Interviewer: The binder covers a largely helical surface of an HPt domain-containing protein from Psychrosphaera, with a short loop running between helices. The target sequence is: MKSTKFIDISELEDIFGEMDNSETCETVESLQADFILKLSVLTNCVEQNDISTFKLNAHSLKSNCCYLGATELNQNSYQLELTTSFKDDNFSSNWATFKNTFDSTMSEIQETIEQLK

The starting binder, a nanobody numbered sequentially along its chain, is: QVQLQESGGGLVQAGGSLRLSCAASGSRIKLFNMGWYRQAPGKQRELVAHSEFLDDPVYADSVKGRFTISRDNAKNTVYLQMNSLKPEDTAVYYCNAGRPFAPSSEGLYWGQGTQVTVSS

In silico complex, binder last:
């Protein structure tokens, strides 16, 4: 048996207390929208060579991963936060890993939203 | 849908106090970032106080030490205690509710406002 869990929404009840499905769904949808925006901003920062804005948004994404228990994406975002040059071989590897984890995490977020509805 | 209704405004002498209330319905405010904004005639709306559900409140510099935001989740109500009022505090005060992590710079839901007038 193999199963990878990229999110753990029980973290929401640890943070916010008791929540019904509608409240949970709206909160997860808000985080989904934030993650989408952050990917767009991060991608533009790479294109524009804007390291400062990139690091700020990687930090924000790292923090917001905690609300969904998104531990792998949190770790990947931390590595992006440490970026000093987009031309570093380490950055290329970190960026590719982040995007793969991001896609997997977003798939689970979407499945979770569908189950809560 | 959150509906917000402010109350508690009025006319007060400089140095006086008022407490504004913002009653919410439609959703529980514990899931929201709540705030108070104000708009004086001819000026842009400005943040007065913001209560994030996980962080300490944030205040505009002009009101720090005089105003306190608080909430009562059981009554689904947020308050703004305003002490040591000055004529410069004269404005319409608006309650605001925003979801955490929302991409907008302002909250999604606004009250109708309550007038505060501070006379010298």
């Amino acid at each position: 048996m193999k199963s990878t869990k990229f999110i753990d929404i029980s973290e929401l009840e640890d943070i916010f207390g008791e929540m019904d499905n509608s409240e949970t769904c709206e909160t997860v949808e808000s985080l989904q929208a934030d993650f989408i925006l952050k990917l767009s901003v991060l991608t533009n920062c790479v294109e524009q060579n804007d390291i400062s804005t990139f690091k700020l948004n990687a930090h924000s994404l790292k923090s917001n991963c905690c609300y969904l228990g998104a531990t792998e994406l949190n770790q990947n975002s931390y590595q992006l936060e440490l970026t000093t040059s987009f031309k570093d071989d380490n950055f290329s590897s970190n960026w590719a890993t982040f995007k793969n984890t991001f896609d997997s995490t977003m798939s689970e977020i979407q499945e979770t939203i569908e189950q809560l509805k | 849908q959150v509906q917000l209704q402010e109350s508690g405004g009025g006319l007060v002498q400089a140095g006086g106090s008022l407490r504004l209330s913002c009653a919410a319905s439609g959703s529980r405010i514990k899931l929201f970032n709540m705030g108070w904004y104000r708009q004086a005639p001819g000026k842009q709306r400005e943040l007065v106080a913001h209560s994030e559900f996980l962080d300490d409140p944030v205040y505009a510099d002009s009101v720090k030490g005089r105003f306190t935001i608080s909430r009562d989740n059981a009554k689904n109500t947020v308050y703004l205690q305003m002490n040591s009022l000055k004529p410069e505090d004269t404005a319409v005060y608006y309650c605001n509710a925003g979801r955490p992590f929302a991409p907008s710079s302002e909250g999604l839901y606004w009250g109708q406002g309550t007038q505060v007038t501070v006379s010298s």

How do they meet?

Designer: The binder's CDR1 loop faces the target's acidic Glu18 and Glu23, and CDR2 rests on Ile15, Phe16 and Tyr67. CDR3 reaches Glu26 and the surface around Ser30. All structures and outcomes here are model predictions, not experimental measurements.

Interviewer: The first step is F101M, in CDR3. What happens?

Designer: The binder's Phe101 packs against the target's Ser30, Leu31, Asn64 and Tyr67. The substitution is disfavored by the calculation, and the variant cannot be placed reliably. Methionine is hydrophobic too, but its flexible chain probably cannot stand in for a flat ring.

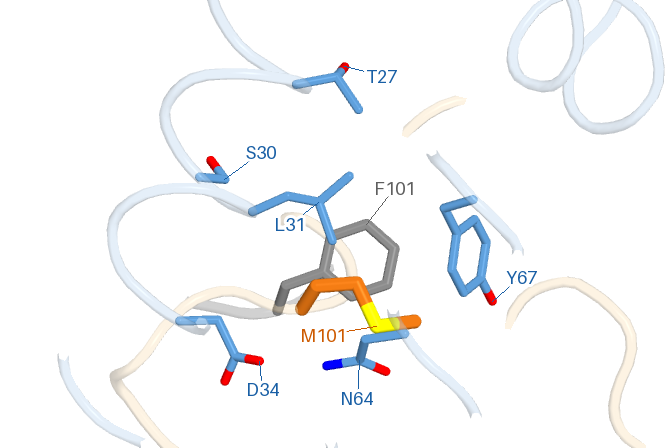
F101M near target Leu31, Asn64 and Tyr67, with the old side chain gray, the new one orange and target residues blue, as in all the close-ups. Throughout, dashed lines are the polar contacts of just the one model drawn; the discussion ignores those that don't recur across predictions.

Interviewer: What about R28S, M34V and L108Q together?

Designer: The binder's Arg28 forms salt bridges with target Glu18 and Glu23, while its Met34 and Leu108 make no steady contact. This variant is predicted to bind more weakly, with no dependable pose. Removing a positive charge may matter, but the three effects cannot be separated.

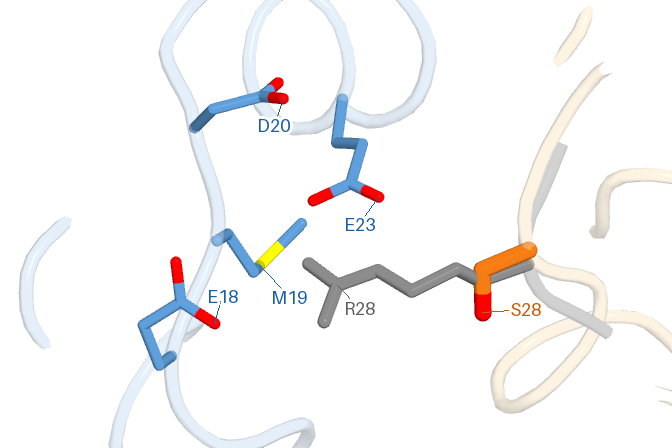
R28S laid onto the earlier pose, near target Glu18 and Glu23.

Interviewer: And K30H, in CDR1?

Designer: The binder's Lys30 hydrogen-bonds to the backbone of target Glu18. With histidine, the modelled interface deteriorates and the pose becomes uncertain. Being shorter and mostly neutral, histidine may struggle to reach that acidic loop.

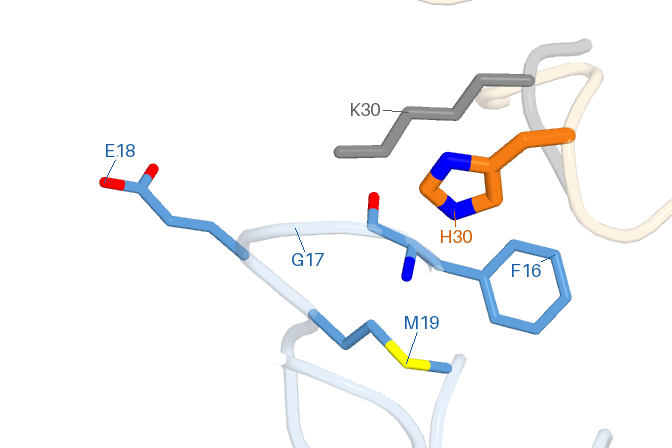
K30H beside target Phe16, Gly17, Glu18 and Met19.

Interviewer: How does R99G fare?

Designer: Arg99, in the binder's CDR3, makes a salt bridge with target Glu26. Glycine is predicted to diminish binding, and no clear placement emerges. It removes the charge pair and may also loosen the loop. The starting design remains the baseline, our best so far.

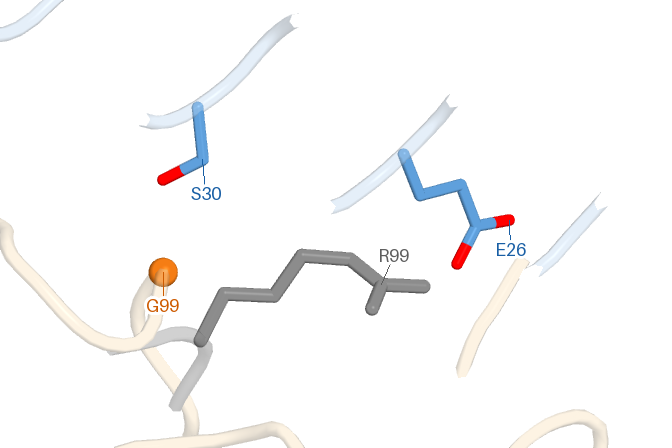
R99G near target Glu26 and Ser30.

Interviewer: What does F101I do?

Designer: It replaces the same binder ring that lies against target Ser30, Leu31, Asn64 and Tyr67. The modelled interaction gets weaker, again without a trustworthy pose. Neither branched isoleucine nor methionine serves, suggesting that shape matters here as well as hydrophobicity.

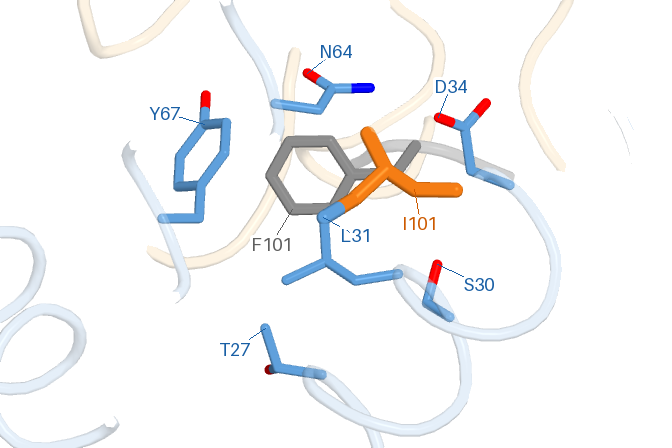
F101I among target Thr27, Ser30, Leu31, Asn64 and Tyr67.

Interviewer: The next step combines K30R, G98K and P100L. What comes of it?

Designer: The binder's Lys30 bonds to the target's Glu18 backbone, Gly98 has no steady partner, and Pro100 only grazes target Ser30. The modelled interface improves, making this the baseline. Arg30 keeps the backbone bond and adds a salt bridge to target Glu23, Leu100 packs on target Phe16, and Lys98 makes no lasting contact.

Elsewhere, binder Ser27 gains a hydrogen bond to Glu26, and Pro103 settles against Ala33. Binder Arg28 now packs on Glu23 but loses its Glu18 salt bridge. The added charge pair and hydrophobic cover plausibly help, though no substitution earns the credit alone.

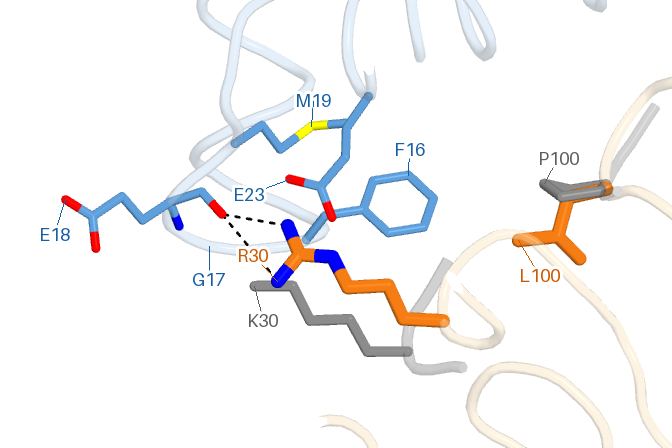
K30R and P100L near target Phe16, Glu18 and Glu23.

Interviewer: What follows from R28G?

Designer: In this baseline, binder Arg28 lies against target Glu23. The calculation disfavors the substitution. Gly28 has no steady contact, although binder Phe101 picks up target Asn64. In this setting, the lost packing may outweigh that gain.

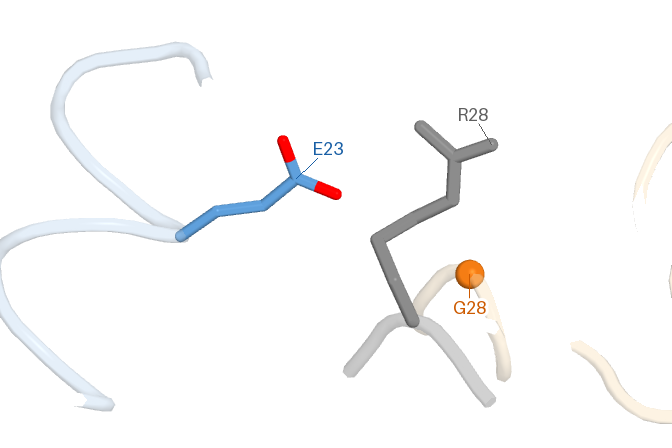
R28G beside target Glu23.

Interviewer: And R28G accompanied by L54Q and L108N?

Designer: Binder Arg28 packs on target Glu23, while Leu54 and Leu108 currently have no steady partners. The combination is predicted to bind more weakly. Gly28 and Asn108 make no lasting contact, and Gln54 just brushes target Ile15. The binder's Leu31 also loses Glu23, so reduced packing around that glutamate is a possible cause.

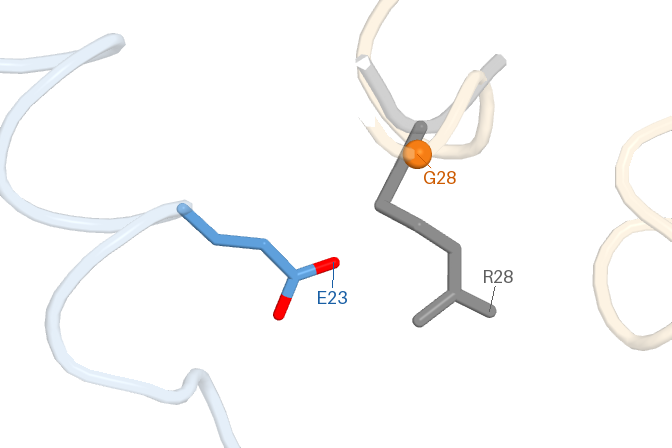
R28G and target Glu23 in the variant that also carries L54Q and L108N.

Interviewer: Where do G26E, R30P and F53Y lead?

Designer: Binder Gly26 lightly touches target Glu26, Arg30 engages Glu18 and Glu23, and Phe53, in CDR2, packs on Ile15 and Phe16. The modelled interface deteriorates sharply, leaving no credible pose. Any of the three could be responsible: glutamate brings like charges together, proline removes arginine's bonds, and tyrosine adds a hydroxyl at a hydrophobic contact.

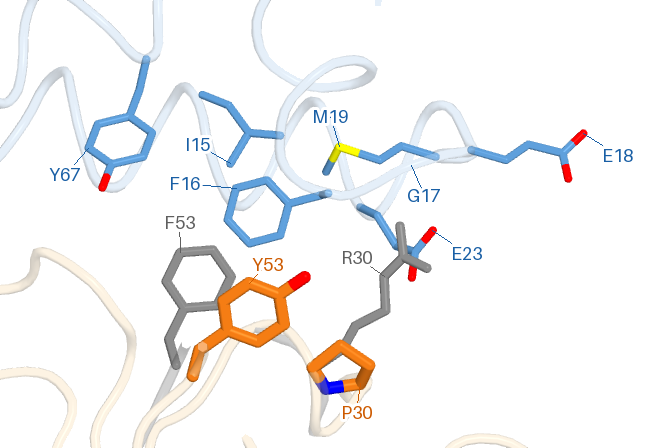
R30P and F53Y laid onto the earlier pose, near target Ile15, Phe16, Glu18 and Glu23.

Interviewer: What about S27K, R30Y and L31G, all in CDR1?

Designer: Binder Ser27 hydrogen-bonds to target Glu26, Arg30 holds Glu18 and Glu23, and the binder's Leu31 packs on Glu23 and Glu26. Together the substitutions are predicted to diminish binding, and the pose shifts. Lys27 finds no steady partner, Tyr30 skims target Asp14 and Ile15, and Gly31 skims Ile15.

Binder Arg99 loses its Glu26 salt bridge, while Phe101 trades Phe16 and Thr27 for Asp34 and Asn64. CDR1 therefore seems to help position CDR3.

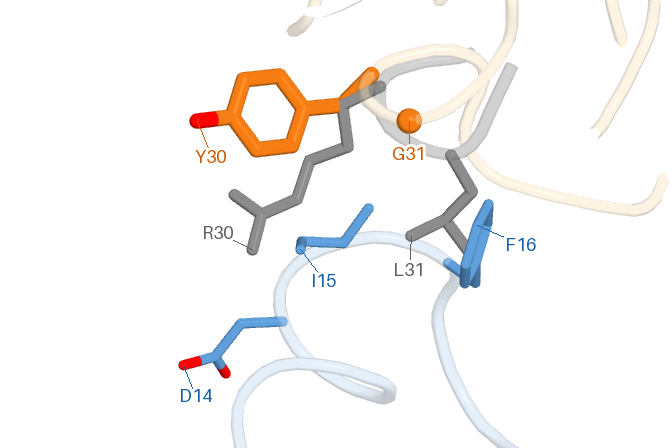
R30Y and L31G near target Asp14, Ile15 and Phe16, with the old binder laid onto the new pose.

Interviewer: How does the model respond to E52A, L54Q and S105P?

Designer: Binder Glu52 and Leu54, in CDR2, and Ser105, in CDR3, all lack steady contacts. The trio is favored by the calculation and carried forward. Of the new residues, only Gln54 reaches the target, brushing Ile15 and Tyr67. Binder Leu31 gains packing on Met19 and Phe53 on Tyr67, while Ser27 loses its bond to Glu26.

The benefit may be indirect, through less negative charge facing an acidic target or a stiffer CDR3. The individual contributions are unknown.

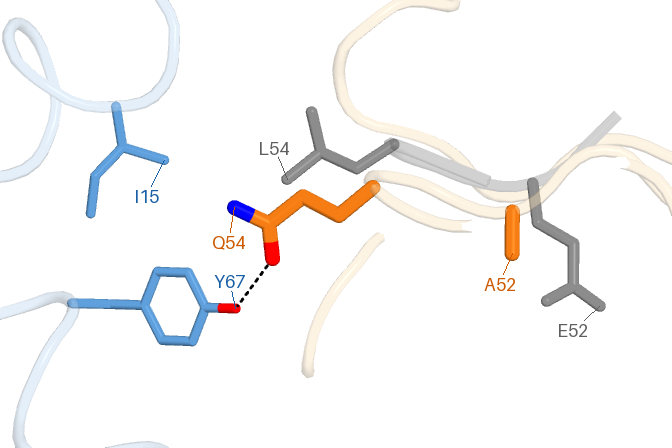
L54Q and E52A, shown with target Ile15 and Tyr67.

Interviewer: What is the effect of D55E?

Designer: Asp55, in the binder's CDR2, has no steady contact with the target. The modelled interaction gets stronger, and Glu55 joins the baseline. It keeps the charge and makes no steady contact either, so the contacts do not explain the gain.

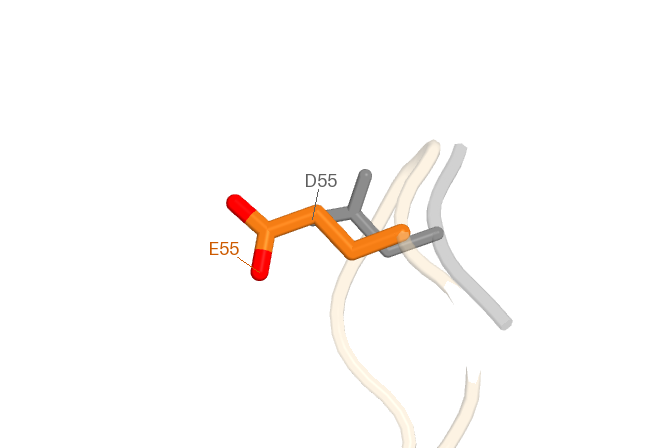
D55E, with no target residue close enough to be drawn.

Interviewer: And F101Y?

Designer: Binder Phe101 now sits against target Phe16, Thr27, Ser30, Leu31 and Tyr67. The tyrosine variant is predicted to bind far more weakly and has no reliable pose. Only a hydroxyl is added, so the site may lack room or a bonding partner for it. Taken with methionine and isoleucine, this suggests a close fit to phenylalanine itself.

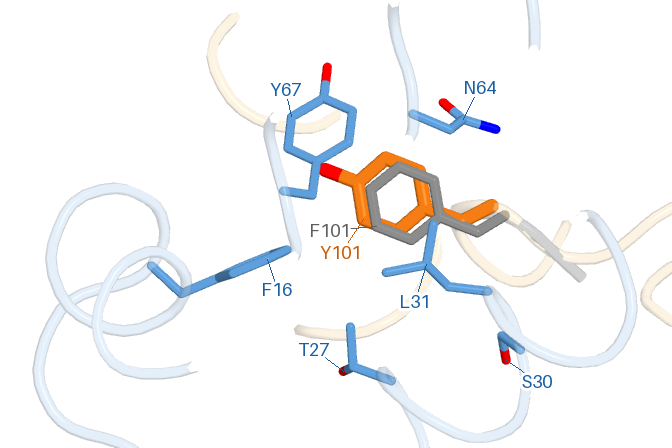
F101Y among target Phe16, Thr27, Ser30, Leu31 and Tyr67.

Interviewer: How does R30T turn out?

Designer: Binder Arg30 hydrogen-bonds to the backbone of target Phe16 and Glu18. Threonine is disfavored by the calculation. It makes only glancing contact with Phe16, and both bonds disappear. As with histidine, the side chain is probably too short, and it lacks the positive charge.

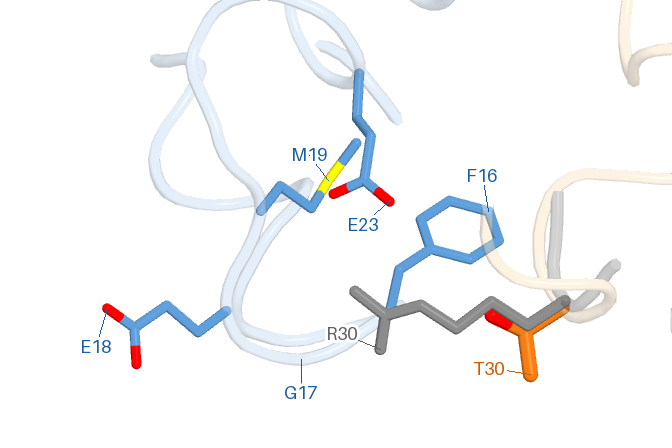
R30T beside target Phe16, Glu18 and Glu23.

Interviewer: What happens with L31P, F53R and L100P?

Designer: All three original binder residues pack on target Phe16. Leu31 also covers Met19 and Glu23, and Phe53 covers Ile15 and Tyr67. The modelled interaction gets much weaker, and the binder's position is unresolved. The likely trouble is dismantling the hydrophobic cluster around Phe16, though the prolines could also distort the loops.

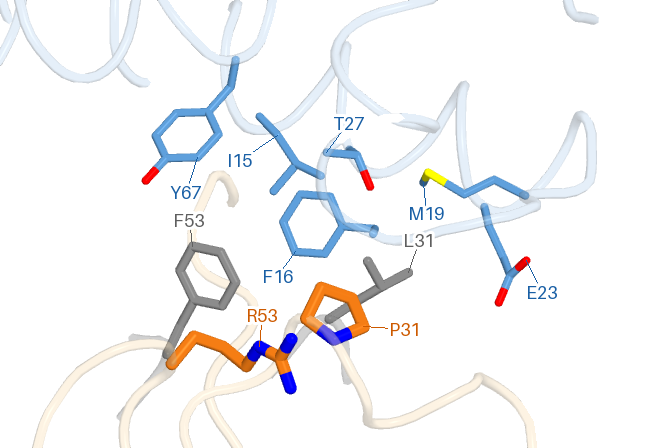
F53R and L31P laid onto the earlier pose, near target Ile15, Phe16, Met19 and Tyr67.

Interviewer: And S27R by itself?

Designer: Binder Ser27 now makes only slight contact with target Glu26. Arginine is predicted to diminish binding. Yet it forms a salt bridge with Glu26, and binder Phe101 gains Asn64, so the contacts do not account for the result. A new charge pair need not repay the cost of shedding water and immobilizing a long side chain.

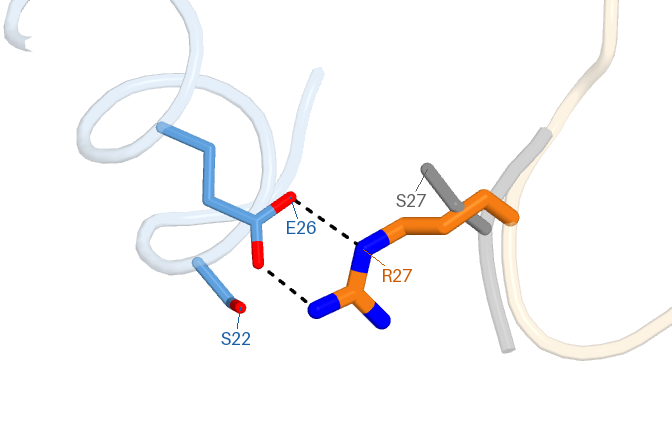
S27R near target Ser22 and Glu26.

Interviewer: What does R28G do on the present baseline?

Designer: Here binder Arg28 hydrogen-bonds to the target's Glu18 backbone, and both packs and forms a salt bridge with Glu23. The substitution is predicted to boost binding, and it is kept. Gly28 bonds to Glu23 through its own backbone, and the binder's framework residue Gln1 gains a backbone hydrogen bond to Glu26.

Glycine may let the loop settle closer. That Glu23 bond was absent when the same substitution was disfavored, before E52A, L54Q, S105P and D55E were adopted as a set, so its value appears to depend on the rest of the binder.

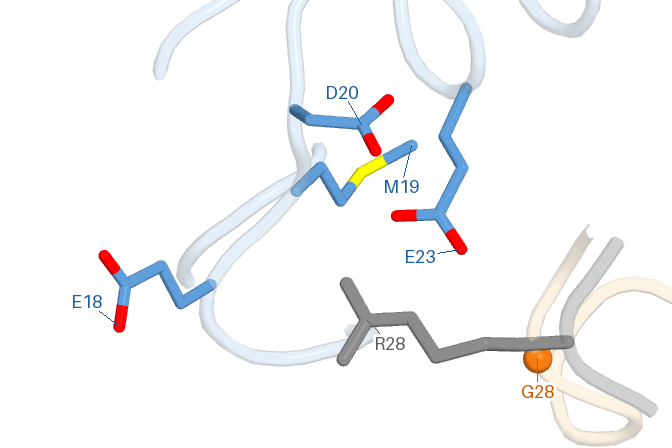
R28G near target Glu18, Met19, Asp20 and Glu23.

Interviewer: What about G28I, F101Y and A102R?

Designer: Binder Gly28 has its backbone bond to target Glu23, Phe101 packs among Phe16, Thr27, Ser30, Leu31 and Tyr67, and Ala102 grazes Ser30. The calculation strongly disfavors this variant and finds no convincing pose. F101Y alone was very costly and may suffice to explain it, leaving the other two substitutions unjudged.

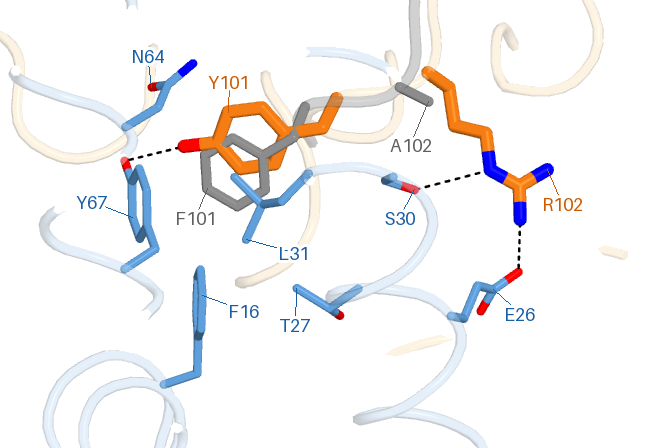
F101Y and A102R near target Phe16, Glu26, Ser30 and Tyr67.

Interviewer: Which design comes out best overall?

Designer: The one carrying R28G, K30R, E52A, L54Q, D55E, G98K, P100L and S105P. It is predicted to bind far more tightly than the starting design, and its interface is modelled with confidence. Its sequence is: QVQLQESGGGLVQAGGSLRLSCAASGSGIRLFNMGWYRQAPGKQRELVAHSAFQEDPVYADSVKGRFTISRDNAKNTVYLQMNSLKPEDTAVYYCNAKRLFAPSPEGLYWGQGTQVTVSS

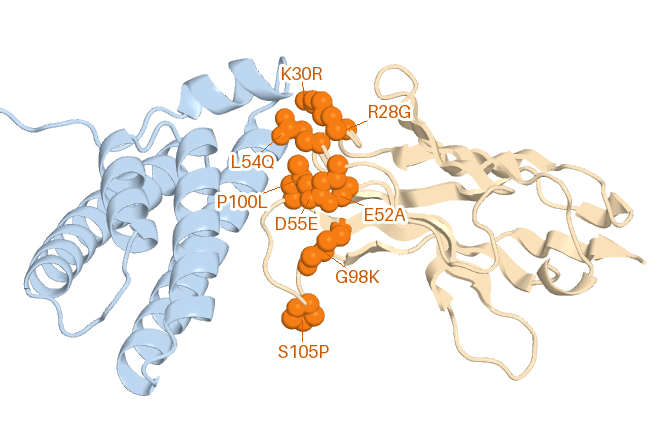
The whole final complex, with the target pale blue, the binder pale orange and side chains that differ from the start as orange spheres.

Interviewer: So what does this target want from a binder?

Designer: The predictions favor a hydrophobic core with positive charges beside it. At binder position 101 they favor phenylalanine, lying against target Phe16, Thr27, Ser30, Leu31 and Tyr67. Binder Leu31, Phe53 and Leu100 complete the cover over Phe16, though their importance is inferred from contacts and combined substitutions. Binder Pro103 extends the packing to Ala33, Asp34 and Leu37.

Binder position 30 suits a long, positive side chain, such as arginine, that reaches the target's loop backbone and Glu23. Position 99 suits arginine paired with Glu26. Glycine at binder position 28 is favored only in the later context, where its backbone bonds to Glu23.

The predictions argue against methionine, isoleucine or tyrosine at 101, shorter neutral residues at 30, glycine at 99, and stripping the packing around target Phe16. They also caution against adding positive charge merely because the surface is acidic: arginine at binder position 27 makes its salt bridge and is still disfavored.